Mutating a minibinder against a Sphingomonas PilZ domain-containing protein

The binder covered a stretch of strands and an adjoining loop on the target, a PilZ domain-containing protein from Sphingomonas. This surface mixed greasy side chains with basic ones. All structures and binding effects described here were computed, and none was measured.

Target sequence: MPTSVMNVRPQARRKIFQLGELCLGDRSLRVHLLDVSEGGARLHCPTVLSVGTAVTLRWQQENWRAVVVWAGSNKCGVRFIAPLAHSSIEALTAPL

Starting binder, 80 residues: QLAFRRFRNRELRRILIAVYEELRRRGRYQYLQGLAQPKTPRQAYESLDPLIDYHADLVPERVVRRFRRNRAEIKAAVAQ

Predicted starting complex, target first:
């Protein structure tokens, strides 16, 4: 049976603007979360990170283990080791 | 009460005031949360730059142009 939905993403990215912290060993970096899905996030990060770097993304009382999957001069993308809970996505997108 | 009203860099201060007031006027509280009421010029630049880069449509166009025109000067000023 052919698959009929080859280009549909399983989780839509939600556009946000949240101040967070990206932890690398005993160092941490101030970052902004620009969009988020269960599987990953796009970050504004003024420090250039290496692809493959293991990180923990902290936001409020949440800690999410992730890996850097692409990096530019001011931005990077991370993939979460475990998908974010729906409640975390809702908190990130509707913080009131 | 907002610390950035006392920043010495005139352009940074004016842009932040305009951005903050517009986001409040439009009820865009999530984006005010991301600005986090910066206490230093460096923190202010670090929040303002991605806000304008990724969410320029939330900011008056005249303010976006003013920031982009002065970005390098502001960045250099906050690095000192």
């Amino acid at each position: 049976m052919p698959t009929s939905v080859m280009n549909v993403r399983p989780q839509a990215r939600r556009k946000i603007f949240q101040l967070g912290e990206l932890c690398l060993g005993d160092r941490s970096l101030r970052v902004h979360l620009l969009d988020v899905s269960e599987g990953g996030a796009r970050l504004h990060c003024p420090t250039v990170l290496s692809v493959g770097t293991a990180v923990t993304l902290r936001w409020q009382q949440e800690n999410w283990r992730a890996v850097v999957v692409w990096a530019g001069s001011n931005k990077c993308g991370v993939r979460f080791i475990a998908p974010l809970a729906h409640s975390s996505i809702e908190a990130l997108t509707a913080p009131l | 009460q907002l610390a950035f009203r006392r920043f010495r860099n005139r352009e940074l201060r004016r842009i932040l005031i305009a951005v903050y007031e517009e986001l409040r006027r439009r009820g865009r509280y999530q984006y005010l949360q991301g600005l986090a009421q910066p206490k230093t010029p460096r923190q202010a630049y670090e929040s303002l730059d991605p806000l304008i880069d990724y969410h320029a449509d939330l900011v008056p166009e005249r303010v976006v142009r003013r920031f982009r025109r002065n970005r390098a000067e502001i960045k250099a000023a906050v690095a000192q």

At the outset, the binder's second and third helices met around target Phe17, with target Arg30, His32, Leu34, His44 and Lys75 also in contact. Each round mutated the current lead, initially the starting binder, and was judged against it.

Round 1. Phenylalanine went in place of Gln33, a helix 2 residue that only grazed target Gln18 and Gln60. Predicted affinity decreased. The ring reached target Leu96, and binder Ser47 gained a hydrogen bond to target His32, but binder Gly34 lost its backbone bond to that histidine. The added greasy contact apparently did not pay for the rearrangement.

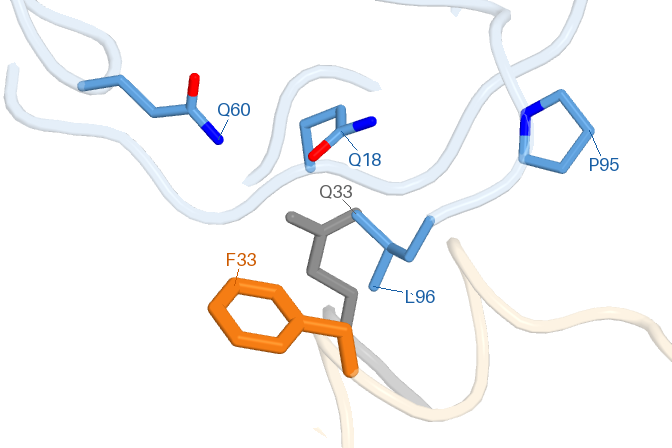
Phenylalanine in place of Gln33 near target Gln18, Gln60 and Leu96, with the old side chain gray, the new one orange and target residues blue. Throughout, dashed lines are the polar contacts of just the one model drawn; the text follows the consensus of the predictions, so the two can differ.

Round 2. Aspartate in place of Gly34 was paired with serine in place of Pro50. The glycine's backbone had hydrogen-bonded to target His32, while the proline, in helix 3, lay against target Phe17, His32 and His44. Predicted binding was greatly reduced, and no reliable binding arrangement emerged. Either polar group may have been poorly tolerated so close to the target's rings.

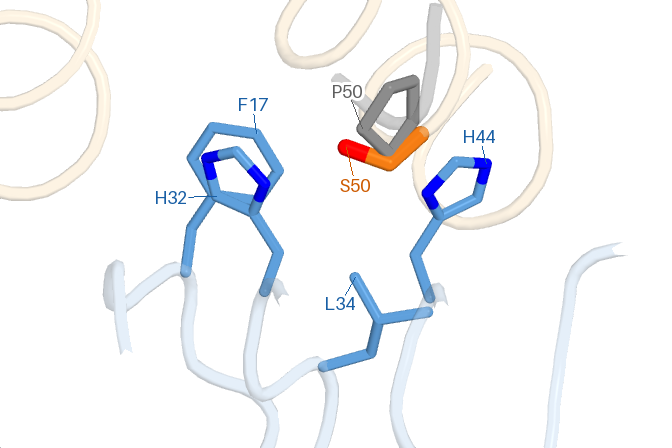
Serine in place of Pro50, with target Phe17, His32, Leu34 and His44.

Round 3. This variant carried tyrosine in place of Gln30 and alanine in place of Gly34. The glutamine had touched target Ile16 and hydrogen-bonded to the backbone of target Phe17 and Thr93, and the glycine had bonded to target His32. The pair was computed to be unfavorable. The tyrosine met target Gln18 and Trp59, and the alanine met target Phe17. New packing seemed a poor trade for those hydrogen bonds and for the salt bridge from binder Glu46 to target Arg30, which also vanished.

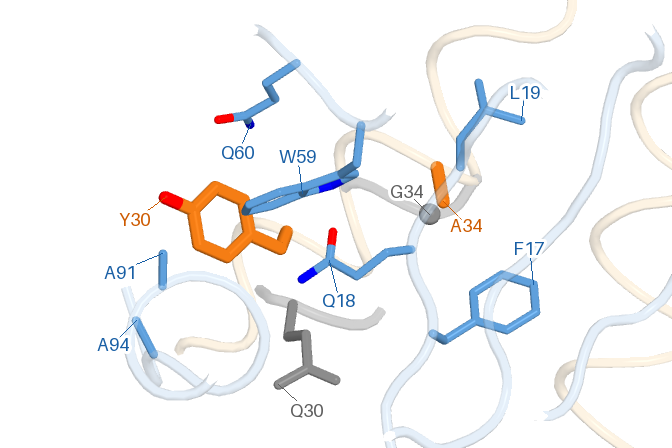
Tyrosine in place of Gln30 and alanine in place of Gly34, with target Phe17, Gln18 and Trp59.

Round 4. Asparagine was tried in place of Leu35, which made only glancing contact with target Phe17 and Arg30 from helix 2. Predicted affinity fell sharply, and the binder could not be placed with confidence. Such light contacts did not explain the loss; the leucine may have supported the binder's own helix packing.

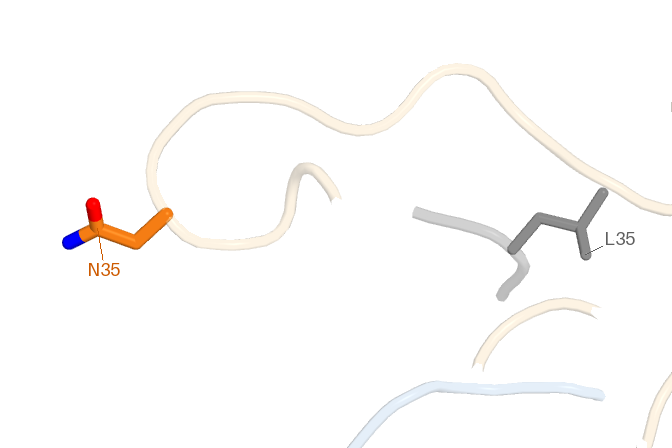
Asparagine in place of Leu35, laid onto the earlier design's pose, with no target residue close enough to draw.

Round 5. Helix 3 received alanine in place of Pro50 and aspartate in place of Tyr54. The proline had rested on target Phe17, His32 and His44; the tyrosine had touched target Lys15 and Leu34, with a backbone hydrogen bond to the lysine. Predicted binding was improved, and this became the current lead. Alanine kept the proline's contacts, while aspartate formed salt bridges with target Arg42 and Lys75. Binder Gln30 also gained a backbone-to-backbone bond with target Phe17. Charge pairing and a more regular helix were both plausible causes, and neither mutation was tested alone.

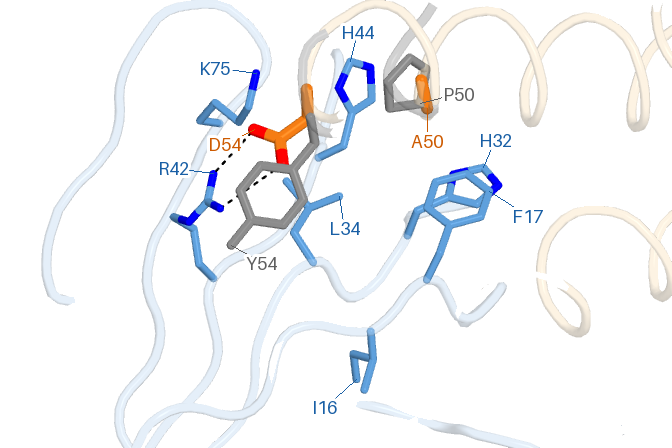
Alanine in place of Pro50 and aspartate in place of Tyr54, with target Phe17, His32, Arg42, His44 and Lys75.

Round 6. Lysine was put in place of the binder's Arg42, a helix 3 residue with no lasting hold on the target. Predicted binding was essentially unchanged, and the current lead stayed. Lysine found no steady partner either, as might be expected of a like-charged swap outside the interface.

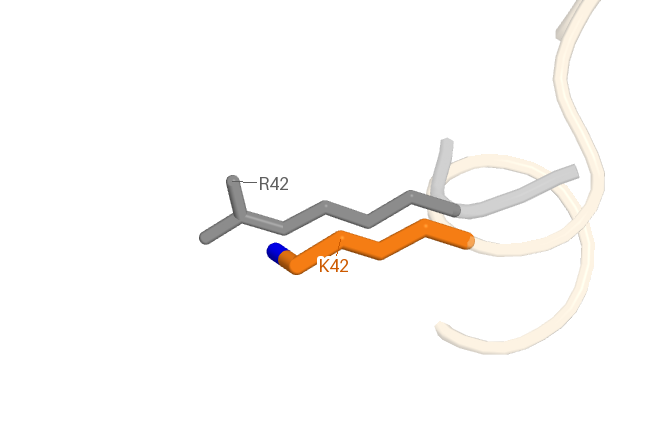
Lysine in place of binder Arg42, with no target residue near enough to be shown.

Round 7. Next came phenylalanine in place of Leu51, which leaned on target Phe17 from helix 3. Predicted affinity increased substantially, and the variant became the current lead. The new ring touched the same target residue, while binder Gln37 lost hydrogen bonds to target Gln18 and the backbone of target Leu19. A broader, aromatic side chain probably fitted against Phe17 more snugly, outweighing those losses.

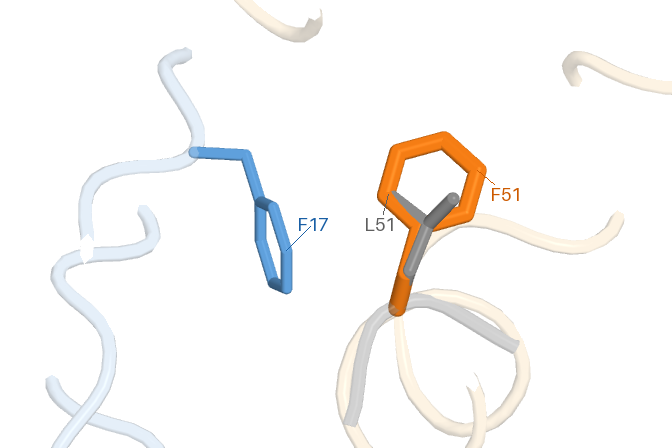
Phenylalanine in place of Leu51, beside target Phe17.

Round 8. Isoleucine in place of Tyr31 was combined with tryptophan in place of His55. The helix 2 tyrosine had spanned target Lys15, Ile16 and Phe17. The histidine, in the loop after helix 3, had touched target Phe17 and hydrogen-bonded to the backbone of target Ile16. Together the mutations were expected to hurt badly. Isoleucine reached only Phe17 and tryptophan only Lys15, and binder Gln30 lost its backbone bond, suggesting a looser grip on this target loop.

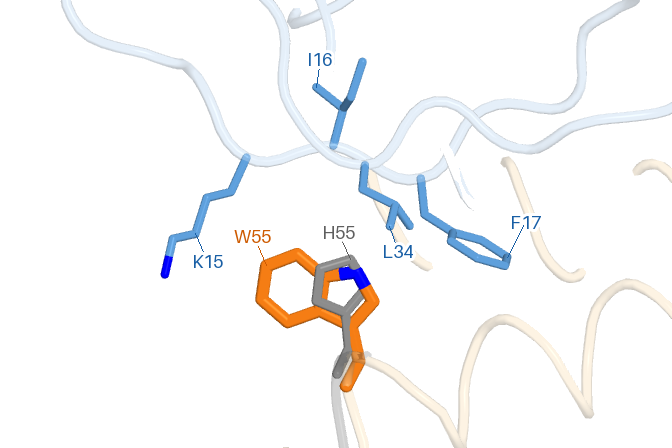
Tryptophan in place of His55, with target Lys15, Ile16, Phe17 and Leu34.

Round 9. Arginine was placed in the position of Gln33, which by now lay against target Gln18 and hydrogen-bonded to it. The mutation was computed to be unfavorable. Arginine reached instead to target Leu96 and the backbone of target Pro95, and the backbone bond from binder Gln30 to target Phe17 disappeared. As in round 1, reaching Leu96 seemed to come at the expense of better interactions.

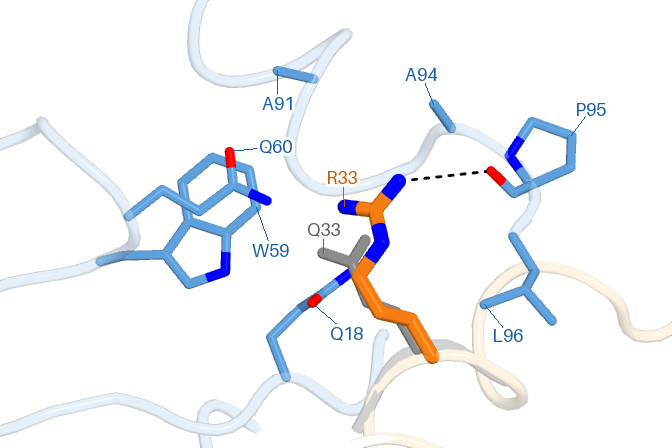
Arginine in place of Gln33, with target Gln18, Pro95 and Leu96.

Round 10. The mutation was phenylalanine in place of Ala50, which sat against target Phe17, His32 and His44. Predicted affinity decreased steeply. The ring touched the same residues, but binder Asp53 lost contact with target His44. The site probably had room for only a compact side chain, so that a ring wedged the surfaces apart.

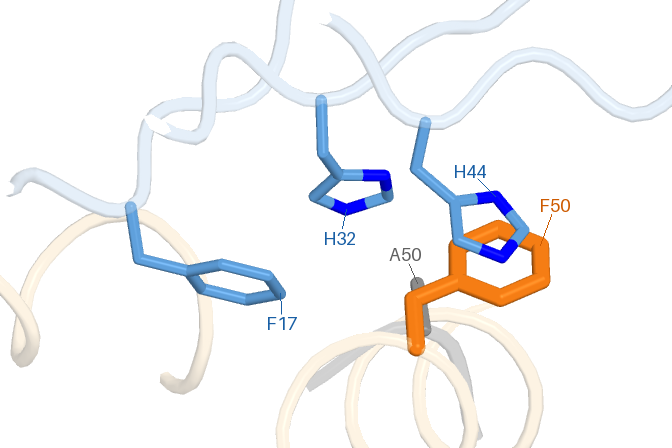
Phenylalanine in place of Ala50, among target Phe17, His32 and His44.

Round 11. Asparagine in place of Gln33 came with histidine in place of Asp53. The glutamine had hydrogen-bonded to target Gln18; the helix 3 aspartate had touched target His44 and formed a salt bridge with target Lys75. Predicted binding was strongly reduced. Asparagine touched target Gln18 and Leu96 without the hydrogen bond, and histidine kept only the His44 contact. Both lost polar links could have contributed.

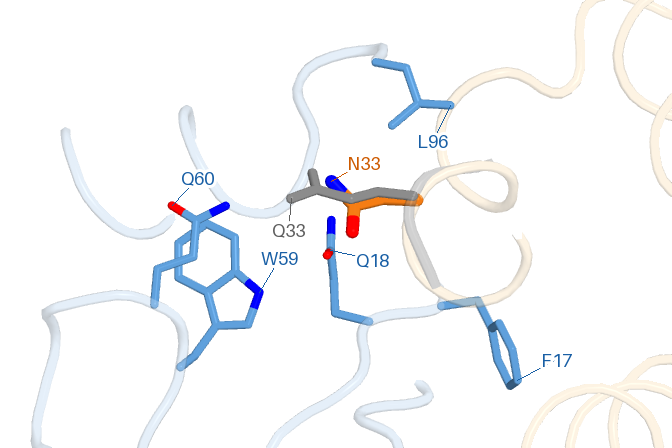
Asparagine in place of Gln33, with target Gln18, Gln60 and Leu96.

Round 12. This round introduced aspartate in place of Tyr31, which covered target Lys15, Ile16 and Phe17, and glutamate in place of Asp53, the partner of target His44 and Lys75. The combination was computed to be highly unfavorable. Glutamate kept the salt bridge and hydrogen-bonded to target Asn74, but left His44. The new aspartate touched Phe17 and bonded to its backbone, yet missed Lys15 and Ile16. Losing the tyrosine's broad surface was a likely cost, though the longer acid may have shared the blame.

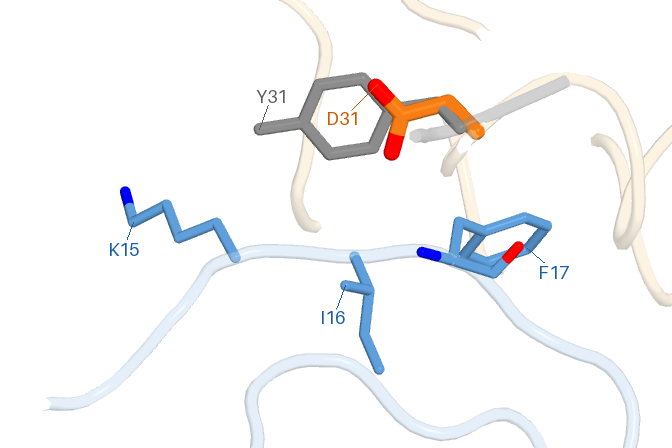
Aspartate in place of Tyr31, with target Lys15, Ile16 and Phe17.

Round 13. Proline went in place of Gln30 and tyrosine in place of Phe51. The glutamine had touched target Ile16 and Thr93 and bonded backbone to backbone with target Phe17, which the phenylalanine also contacted. A large drop in predicted affinity followed. Of these contacts only the one with Thr93 disappeared, so they explained little. Proline may have strained helix 2, or the tyrosine hydroxyl may have been buried without a partner.

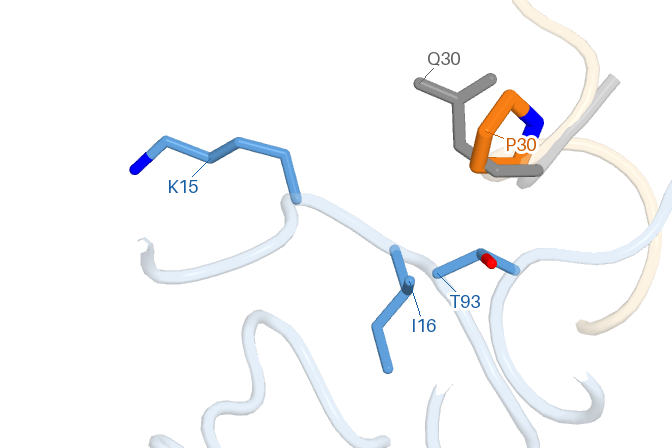
Proline in place of Gln30, with target Lys15, Ile16 and Thr93.

Round 14. Leucine was introduced in place of both Gln30 and Asp54. The glutamine had held target Ile16, Thr93 and the Phe17 backbone, and the aspartate had touched target Leu34 and paired with target Arg42 and Lys75. These mutations were expected to hurt. Binder Leu30 met target Arg14, Ile16 and Thr93, and binder Leu54 met target Phe17, Leu34 and His44. The extra greasy contact evidently failed to replace the backbone bond and salt bridges.

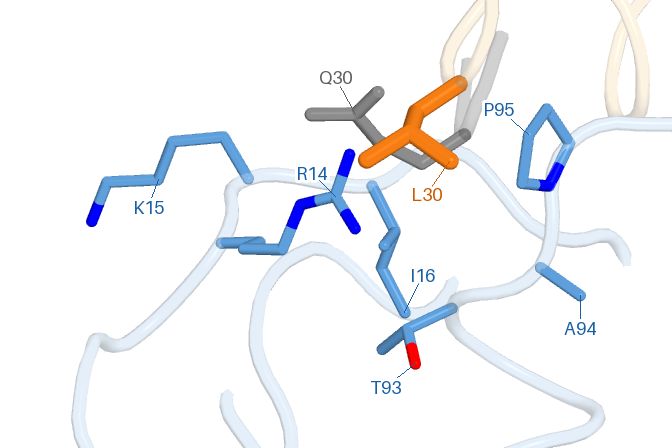
Leucine in place of Gln30, with target Arg14, Ile16 and Thr93.

Round 15. Glutamate was tried in place of Phe51, the ring resting on target Phe17. Predicted binding was severely reduced, with no dependable model of the complex. Burying a charge against an aromatic ring was probably costly, which fitted the preference for a nonpolar side chain seen in round 7.

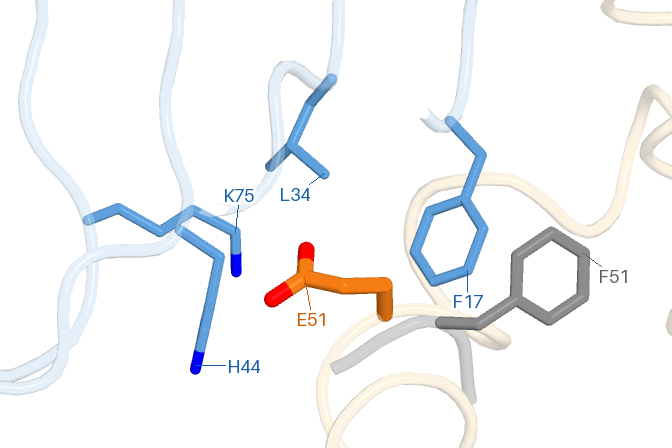
Glutamate in place of Phe51, with target Phe17, Leu34, His44 and Lys75.

Round 16. Helix 1 received aspartate in place of Tyr20, which just brushed target Leu96. Predicted affinity decreased. The aspartate made no persistent target contact, and binder Gln30 lost its backbone bond to target Phe17. The tyrosine may have helped to position helix 2 as well as covering the edge of the site.

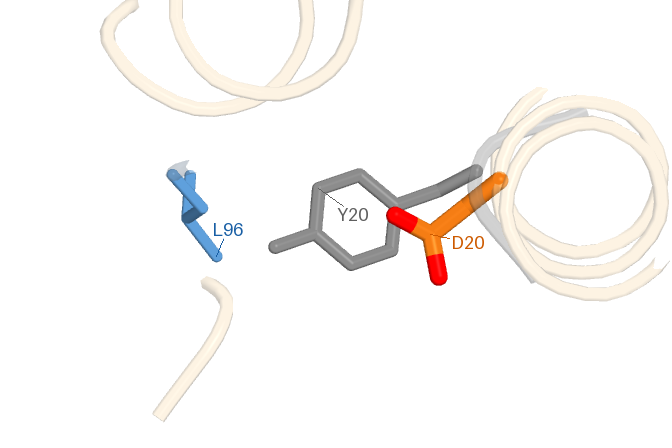
Aspartate in place of Tyr20, near target Leu96.

Round 17. Phenylalanine in place of Asp54 was joined by glycine in place of His55. The aspartate had paired with target Arg42 and Lys75, and the histidine had held target Phe17 and the backbone of target Ile16. This pair was computed to be very unfavorable. The binder shifted on the target, with the new ring against target Lys15, Ile16 and Phe17 and the glycine making no stable contact. Removing neighboring polar anchors together probably let it slide.

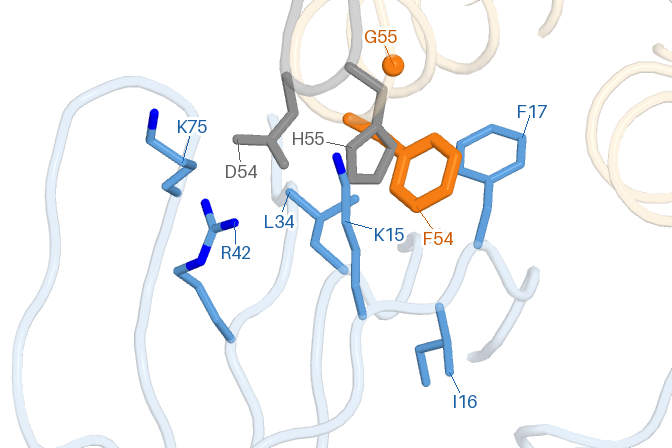
Phenylalanine in place of Asp54 and glycine in place of His55, with target Lys15, Ile16, Phe17, Arg42 and Lys75.

Round 18. Arginine was put in place of His55, which touched target Phe17 and hydrogen-bonded to the backbone of target Ile16. The mutation was expected to help, and it became the current lead. Arginine kept the Ile16 bond and added one to the backbone of target Leu34, while binder Ser47 gained contact with target Phe17. Its long reach and hydrogen-bond donors apparently outweighed the nearby positive charge of target Arg42.

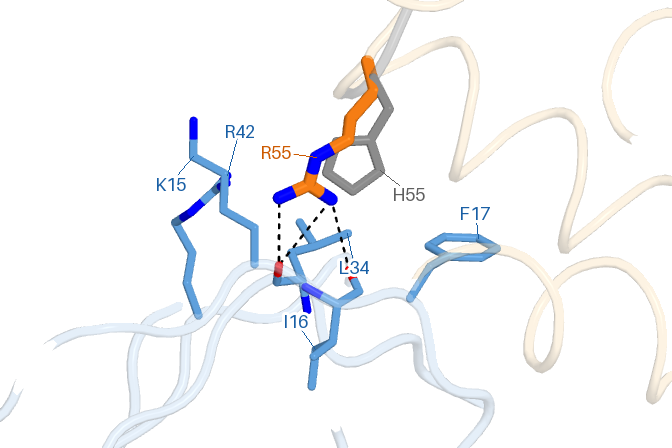
Arginine in place of His55, with target Ile16, Phe17, Leu34 and Arg42.

The round 18 design was the best overall, carrying Ala50, Phe51, Asp54 and Arg55. Its predicted binding was greatly improved over the start, and its interface was modelled with confidence.

Final binder: QLAFRRFRNRELRRILIAVYEELRRRGRYQYLQGLAQPKTPRQAYESLDAFIDDRADLVPERVVRRFRRNRAEIKAAVAQ

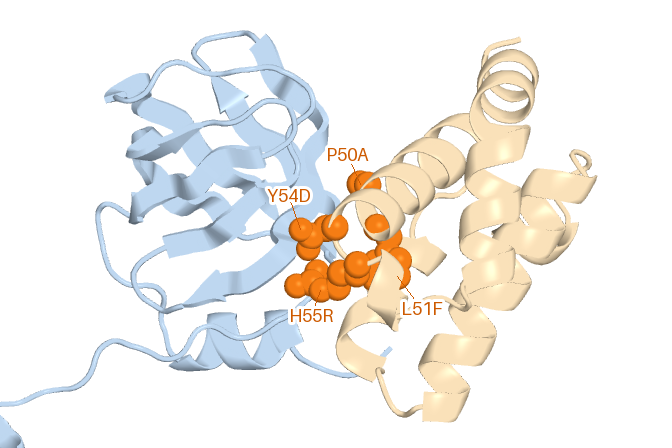
The final complex, with the target pale blue, the binder pale orange and side chains that differ from the start as orange spheres.

Overall, the predictions favored a close nonpolar fit around target Phe17, bordered by polar anchors. On the binder, that meant phenylalanine at 51, a compact residue such as alanine at 50, and leucine kept at 35. They favored aspartates at 53 and 54, facing target Lys75 and Arg42, and arginine at 55 to reach the target's backbone. They also supported keeping Gln33 against target Gln18, Tyr20 by target Leu96, and Gln30, Tyr31 and Gly34 along the Phe17 loop. The evidence for binder positions 30, 31, 34, 53 and 54 came only from paired mutations, so it was less certain. The changes to avoid, by these predictions, were bulk at 50, a charge at 51, a small polar residue at 20 or 35, and trading established hydrogen bonds or salt bridges for greasy contact at the rim.